# A helical minibinder on the surface of ThsB

The surface we are looking at is built mostly from helices, with charged and aromatic side chains at one end and a stretch rich in leucine and alanine toward the other. It belongs to the bacterial Thoeris protein ThsB, a TIR-like domain-containing protein, and a 76-residue minibinder lays two helices across it.

Here is the target: MTRKAFFSFRHEPDYWRAINVRNCWTNNERTVAGFFEPTEWEGVKRQADSVIATWIDEQLRDTSVTVVLIGIDTAKSKWIEYEINASLARGNGVLGIYIHEIKNSKGITTARGANPLDALVPARSGSLAYPVYDWFKDDGYTNLNSWIEAAALVAGN

And here is the starting binder: MTRRERIEAAYEEIRQGWHRFIHEAMIRLLQLEAKIESGTASEAERREYERLLREYREATRNFAIILHDYNAWRRQ

Here is the predicted structure of the unmutated complex.
Amino acid sequence: MTRKAFFSFRHEPDYWRAINVRNCWTNNERTVAGFFEPTEWEGVKRQADSVIATWIDEQLRDTSVTVVLIGIDTAKSKWIEYEINASLARGNGVLGIYIHEIKNSKGITTARGANPLDALVPARSGSLAYPVYDWFKDDGYTNLNSWIEAAALVAGN
Amino acid sequence: MTRRERIEAAYEEIRQGWHRFIHEAMIRLLQLEAKIESGTASEAERREYERLLREYREATRNFAIILHDYNAWRRQ
């Protein structure tokens, strides 16, 4: 049984971090969406917003879980907010992972950013909170698949 | 039509309406944001941005409740 997960993250600051998380999870039965190569991403950024939104919807097609990779400015991105909402609309499981302490290509870490999933929680946040983990503190190398499958289970996927 | 089928159909209509709304609203919000950042937004456009952003976030929170209730109902 294959699992396809959409990875939601800010490409310019966090692409390298996201690649490292992806590489810990993917295999013949675990595939991903939401990754654009840097030159491809430059082309995506120049498109009209309606085209970008359609591409996100297409990237989400056939996925069952959305993994939000949280860098320092992830919660400030309206495109990340859209990706999360579109994920909910299609019935994906949703989880967050703080990735700020994964080194980028220059060996740099950042401060911890805000959790974008907090903005989506209704007034009773405790009863509807989405799970969030820290890549290192919660041992993402070992537990990532368990987190994805738990989110899938909650969503009925 | 059974009760289950009616509930499923009602949810699907709500879900599709919400998806269309967030799609259209996000596009308009980004257009307005670009004008605000460039200093070319009118006062009416600034008010539209603030109103639409509130509406977008309220609709999102309302859908999260509906989704939670629907998922709980499905598991019964």

Nothing here comes from a binding experiment; every structure and every effect is a prediction. Each mutant is made from the best design so far and compared with it.

## Along the target helix from K78 to N85

We begin with three replacements in the binder: H23E, Y49A and Y56L. H23 rests against target A53 and Y82, Y49 hydrogen-bonds to target K78, and Y56 lies on target E81 while hydrogen-bonding to N85.

Predicted affinity decreases, so we keep the starting design. None of the new side chains holds a steady contact, and the binder sits differently. Removing these rings probably costs both packing and hydrogen bonds, though we cannot apportion the blame.

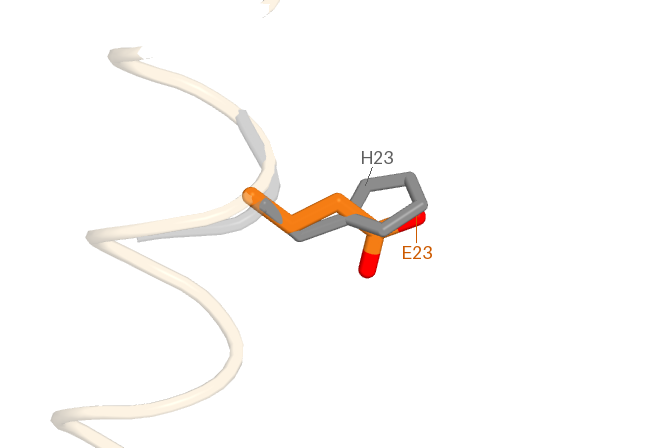
H23E, with the old binder laid onto the new pose, the old side chain gray and the new one orange; target residues, blue in close-ups, are too distant to appear here. Dashes in these pictures mark polar contacts in a single prediction; some don't hold up in repeat predictions, and the text doesn't count them.

Now take L30I. The binder's leucine touches target D49, K78 and W79. This replacement is expected to hurt, and we leave it behind. Isoleucine still reaches K78 and W79 but misses D49, and among other shifts, binder T60 loses its hydrogen bond to target N85. Branching closer to the backbone may give the wrong shape for this spot.

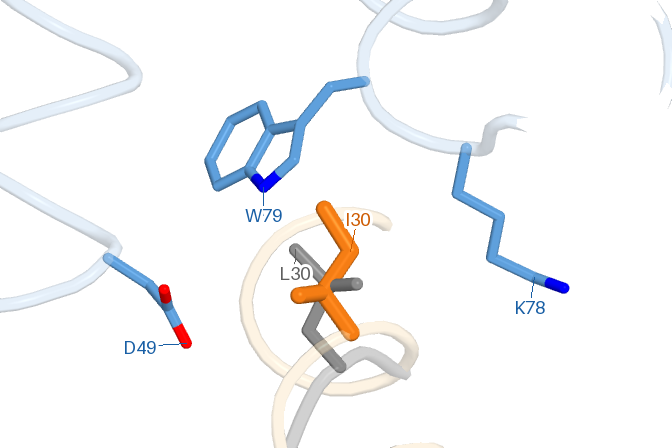
L30I beside target D49, K78 and W79.

What about Y56I alone, replacing the binder tyrosine that meets target E81 and N85? It is computed to be strongly unfavorable. No reliable binding arrangement emerges, plausibly because isoleucine has neither the ring's reach nor a hydroxyl to offer N85.

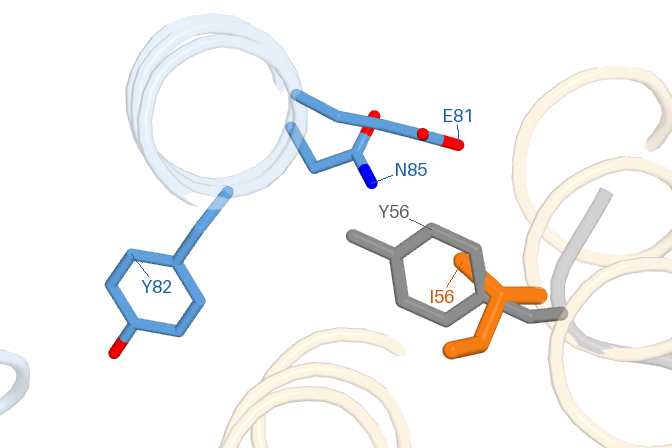
Y56I with target E81, Y82 and N85.

The next mutant combines I22L, L53F and Y56M. Binder I22 sits against target Y82 and N85, L53 only grazes target K78, and Y56 has the partners we just saw. Predicted affinity decreases sharply, and the binder cannot be placed with confidence. Losing Y56 could be enough to explain that, but the other replacements may contribute. The starting design stands.

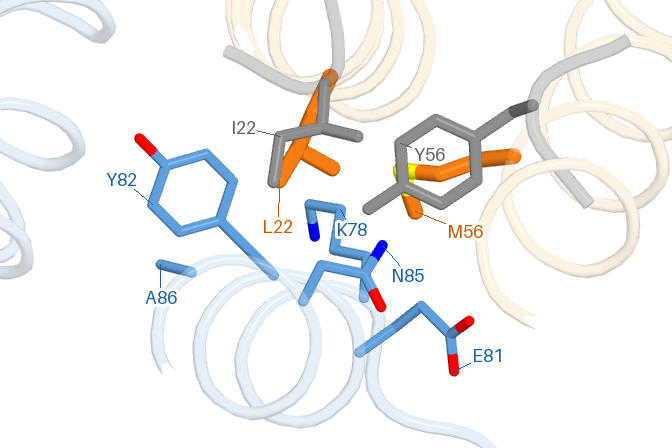
I22L and Y56M among target K78, E81, Y82, N85 and A86.

## Where helix 1 meets target Y82

Here we try H23Y, E33Q and I65A together. In the binder, H23 contacts target A53 and Y82, E33 forms a salt bridge with target K78, and I65 leans on target P122.

The combination is expected to enhance affinity, and it becomes the best design so far. Y23 keeps the histidine's packing and adds hydrogen bonds to target T54 and the backbone of S50. Q33 hydrogen-bonds to K78, while A65 has no lasting contact. The tyrosine's extra reach is an appealing explanation, but no mutant tests it alone.

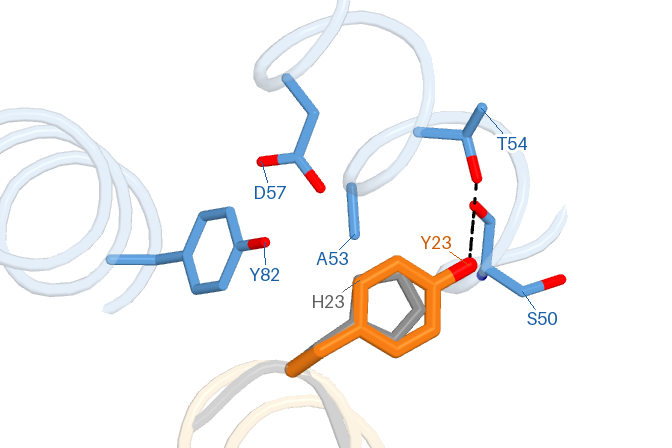
H23Y with target S50, A53, T54, D57 and Y82.

One helical turn along, M26F replaces a binder methionine lying against target K78 and Y82. This is predicted to be very harmful. Phenylalanine keeps those partners and also touches W79, but binder L29 and Q33 lose interactions with K78, and binder H19 loses its hydrogen bond to target D57. The rigid ring seems to fit at the expense of contacts elsewhere.

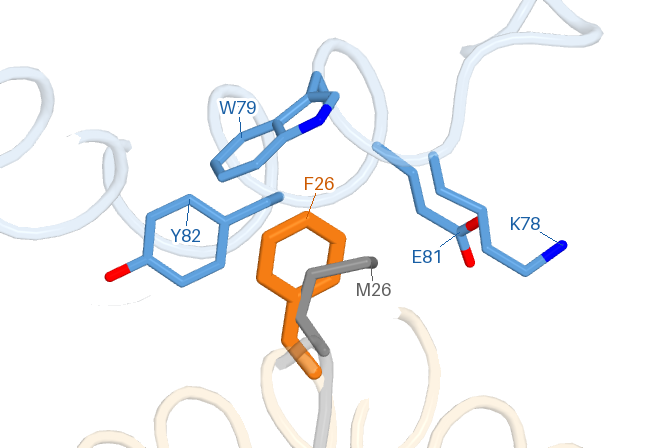
M26F against target K78, W79, E81 and Y82.

M26R puts arginine in place of that same methionine, beside target K78 and Y82. It is expected to reduce affinity greatly, and no convincing complex is modelled. Arginine is long and flexible, but it would bring a positive charge next to a lysine, a likely source of trouble. We keep methionine.

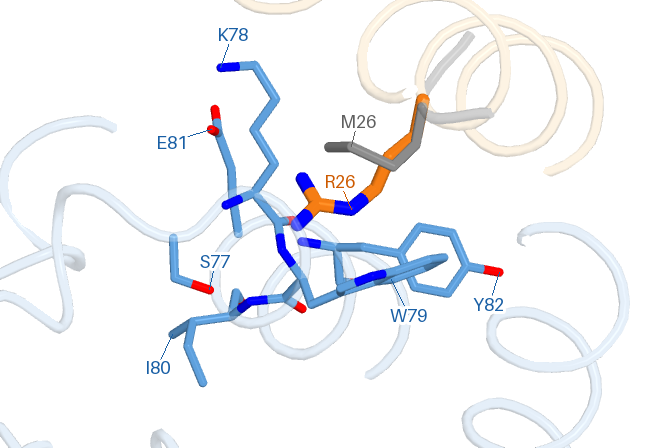
M26R laid onto the earlier design's pose, with target residues S77 through Y82.

## Across the face from target P122 to K78

Over on the binder's helix 2, A64V replaces an alanine that only brushes target L120 and Y130. Predicted affinity increases, and we carry V64 forward. Valine settles against target L120 and P122. Nearby, binder A65 now meets P122 and binder H68 hydrogen-bonds to Y130. The added methyl groups probably fill nonpolar space that alanine leaves open.

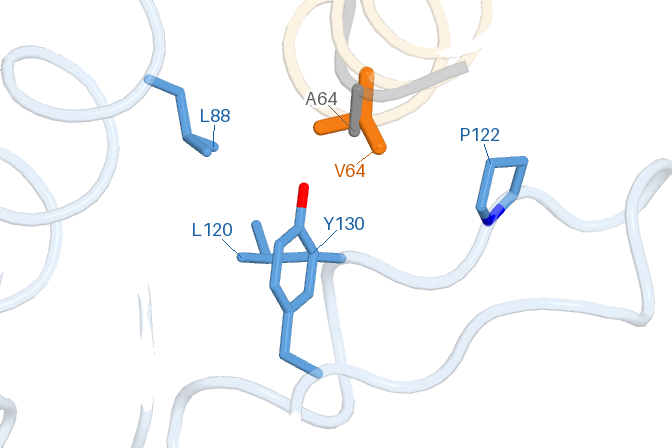
A64V among target L88, L120, P122 and Y130.

Next comes H19Y. The binder's histidine hydrogen-bonds to target D57 and rests on A89. The replacement is computed to be highly unfavorable, so histidine stays. Yet tyrosine preserves both interactions and adds target A86, while binder V64 slips off target P122. These contacts do not explain so large an effect.

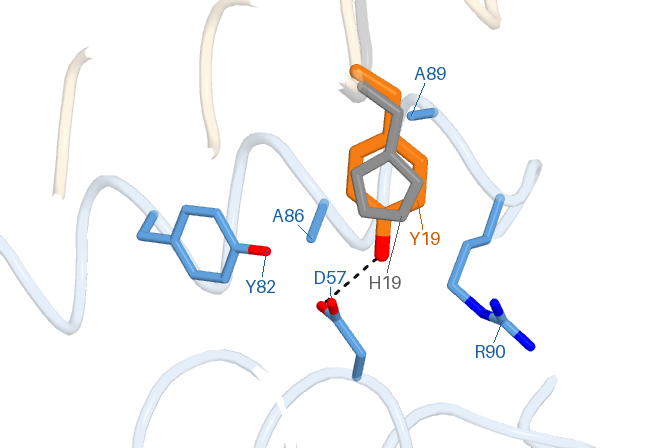
H19Y with target D57, Y82, A86, A89 and R90.

Now consider R15A, M26V and R57F in one mutant. At this stage binder R15 touches target A89, M26 touches target K78, E81 and Y82, and R57 makes a salt bridge with E81. Together they are expected to hurt badly, and none is kept. The binder's placement becomes uncertain. Shortening residue 26 and removing the salt bridge are both plausible causes, which we cannot separate from each other or from R15A.

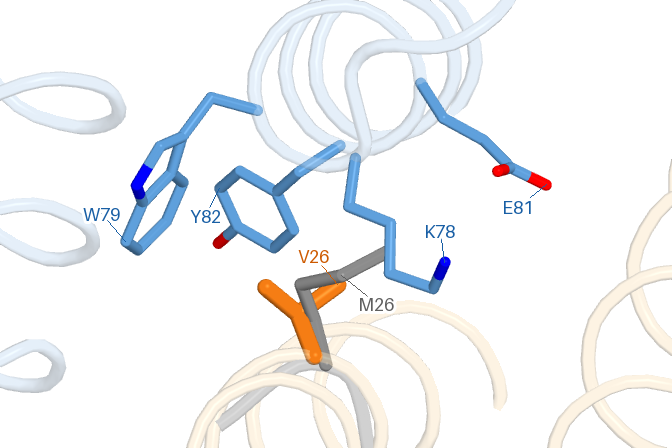
M26V laid onto the earlier design's pose, near target K78, W79, E81 and Y82.

We return to M26F, now in a binder that has V64 and whose methionine contacts target E81 as well as K78 and Y82. Predicted affinity again decreases steeply. The ring picks up target W79, and binder H19 again loses its hydrogen bond to target D57. This time binder I22 also leaves target Y82, and Y23 loses its bond to the backbone of target S50. The repeat suggests that a ring here disturbs the seating of helix 1.

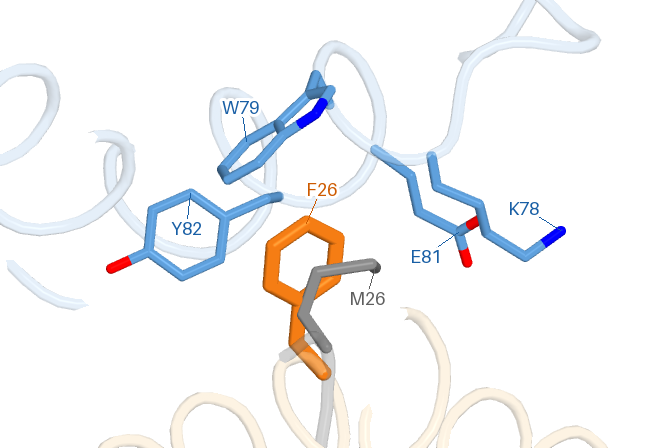
M26F in the V64 binder, with target K78, W79, E81 and Y82.

With A65V, we enlarge a binder alanine that touches target P122. This is predicted to be harmless but no help, so alanine remains. Valine merely skims target L128. Binder R61 gains contact with target V121 and P122, while binder V64 lets go of P122 and H68 loses its bond to target Y130. The gains and losses may roughly cancel.

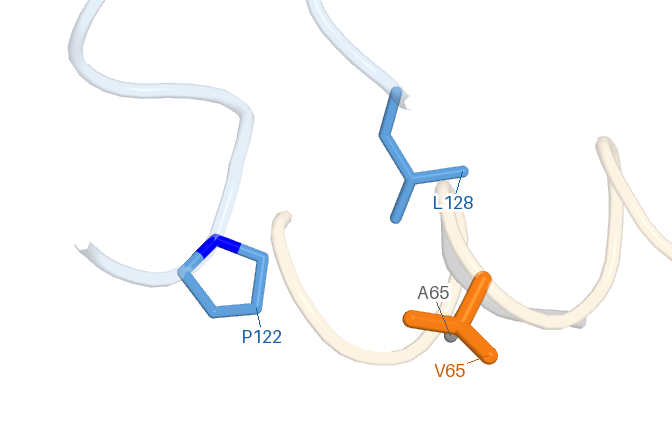
A65V near target P122 and L128.

## The patch around target N85, A89 and L120

W18L replaces the binder tryptophan that lies over target N85 and A89. The mutant is expected to reduce affinity substantially, and it yields no dependable pose. Leucine is hydrophobic too, so the missing ingredient may be the broad, flat face of a ring.

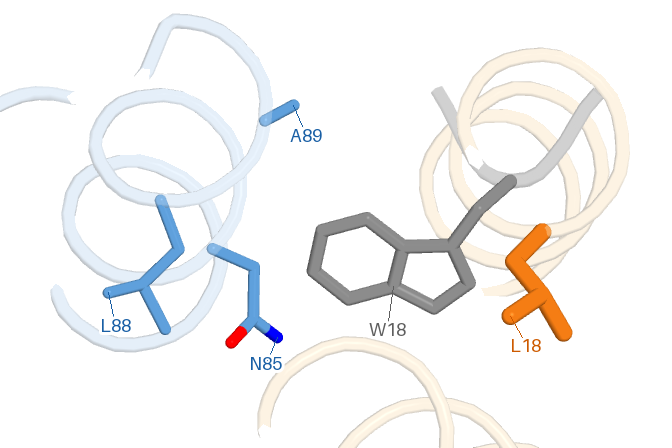
W18L laid onto the earlier design's pose, with target N85, L88 and A89.

V64S changes the binder valine that nestles against target L120 and P122. It is computed to be very unfavorable, and valine stays. Serine hydrogen-bonds to the backbone of L120, but the valine's packing is gone, as is the bond from binder H68 to target Y130. Given the comparison with alanine, nonpolar bulk appears to matter more here than a new hydrogen bond.

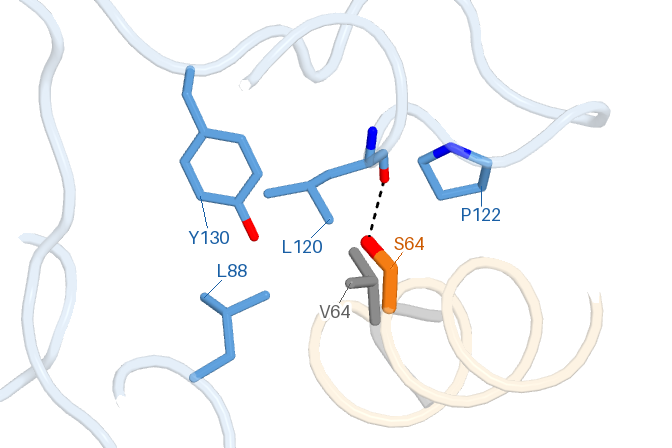
V64S among target L88, L120, P122 and Y130.

Back at the binder's tryptophan over target N85 and A89, we try W18S. This replacement is predicted to be severely harmful. The binder finds no well-defined position, presumably because a small polar side chain leaves that surface uncovered.

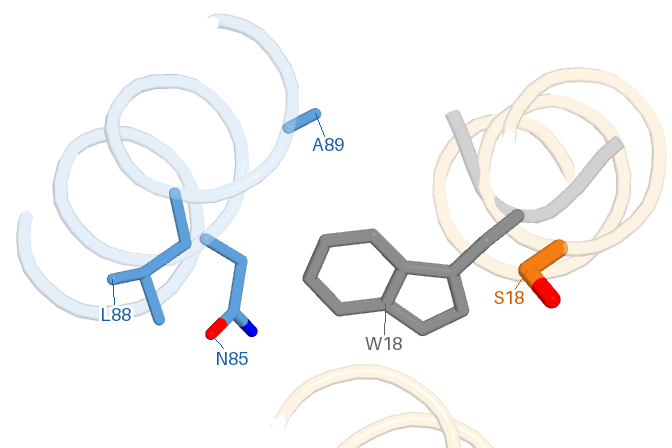
W18S laid onto the earlier design's pose, with target N85, L88 and A89.

W18F exchanges the same tryptophan, on target N85 and A89, for phenylalanine. It is expected to help, and we keep it. F18 holds both contacts. Around it, binder H19 gains a hydrogen bond to target Y82, I22 reaches target A86 and T60 presses against N85, although M26 leaves target E81 and A65 leaves target P122. A smaller ring may retain the flat face that leucine and serine lack while letting its neighbors settle closer.

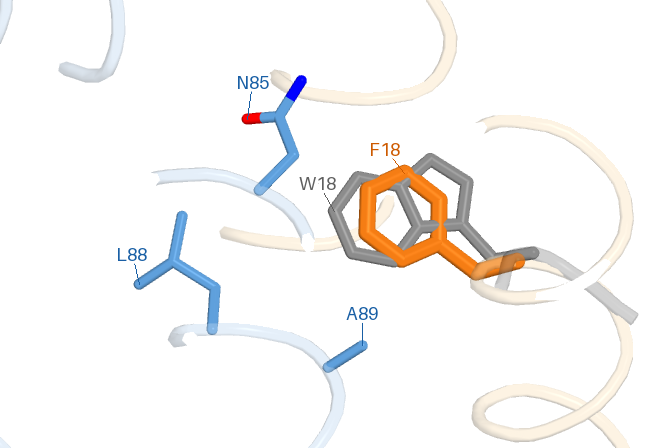
W18F with target N85, L88 and A89.

## The whole interface

That mutant is the best design overall. It carries W18F, H23Y, E33Q, A64V and I65A, its interface is modelled with confidence, and its predicted affinity is far above that of the start.

Here is its sequence: MTRRERIEAAYEEIRQGFHRFIYEAMIRLLQLQAKIESGTASEAERREYERLLREYREATRNFVAILHDYNAWRRQ

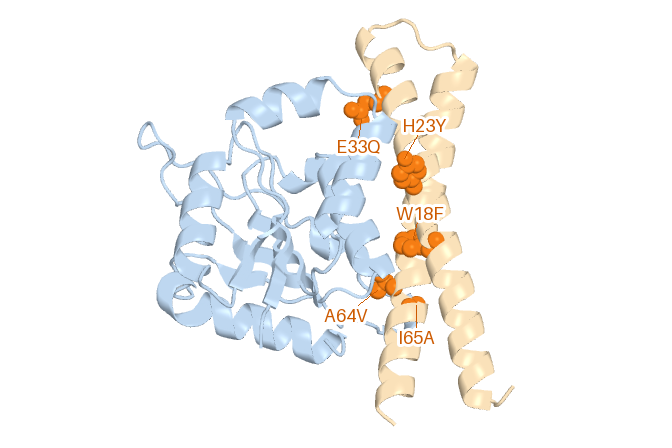
The final complex, with the target pale blue, the binder pale orange and the side chains that differ from the start as orange spheres.

So what does this target want from a binder? On helix 1, the predictions favor an aromatic ring at 18, preferably phenylalanine, over target N85 and A89. They favor histidine at 19 facing target D57, flexible and uncharged methionine at 26 against target K78 and Y82, and leucine at 30 beside target W79. Tyrosine at 23 and glutamine at 33 supply hydrogen bonds, though they are supported only as a group with I65A.

On helix 2, the predictions favor tyrosine at 56 for target E81 and N85, and a compact nonpolar valine at 64 against target L120. Binder Y49 and R57 retain polar contacts with target K78 and E81 but are never tested alone. Position 65 accepts alanine or valine.

The predictions argue against losing the ring at 18 or 56, and against tyrosine at 19, phenylalanine or arginine at 26, isoleucine at 30 and serine at 64. On this surface, a side chain that gains a contact can still lower predicted affinity, so look at what its neighbors give up.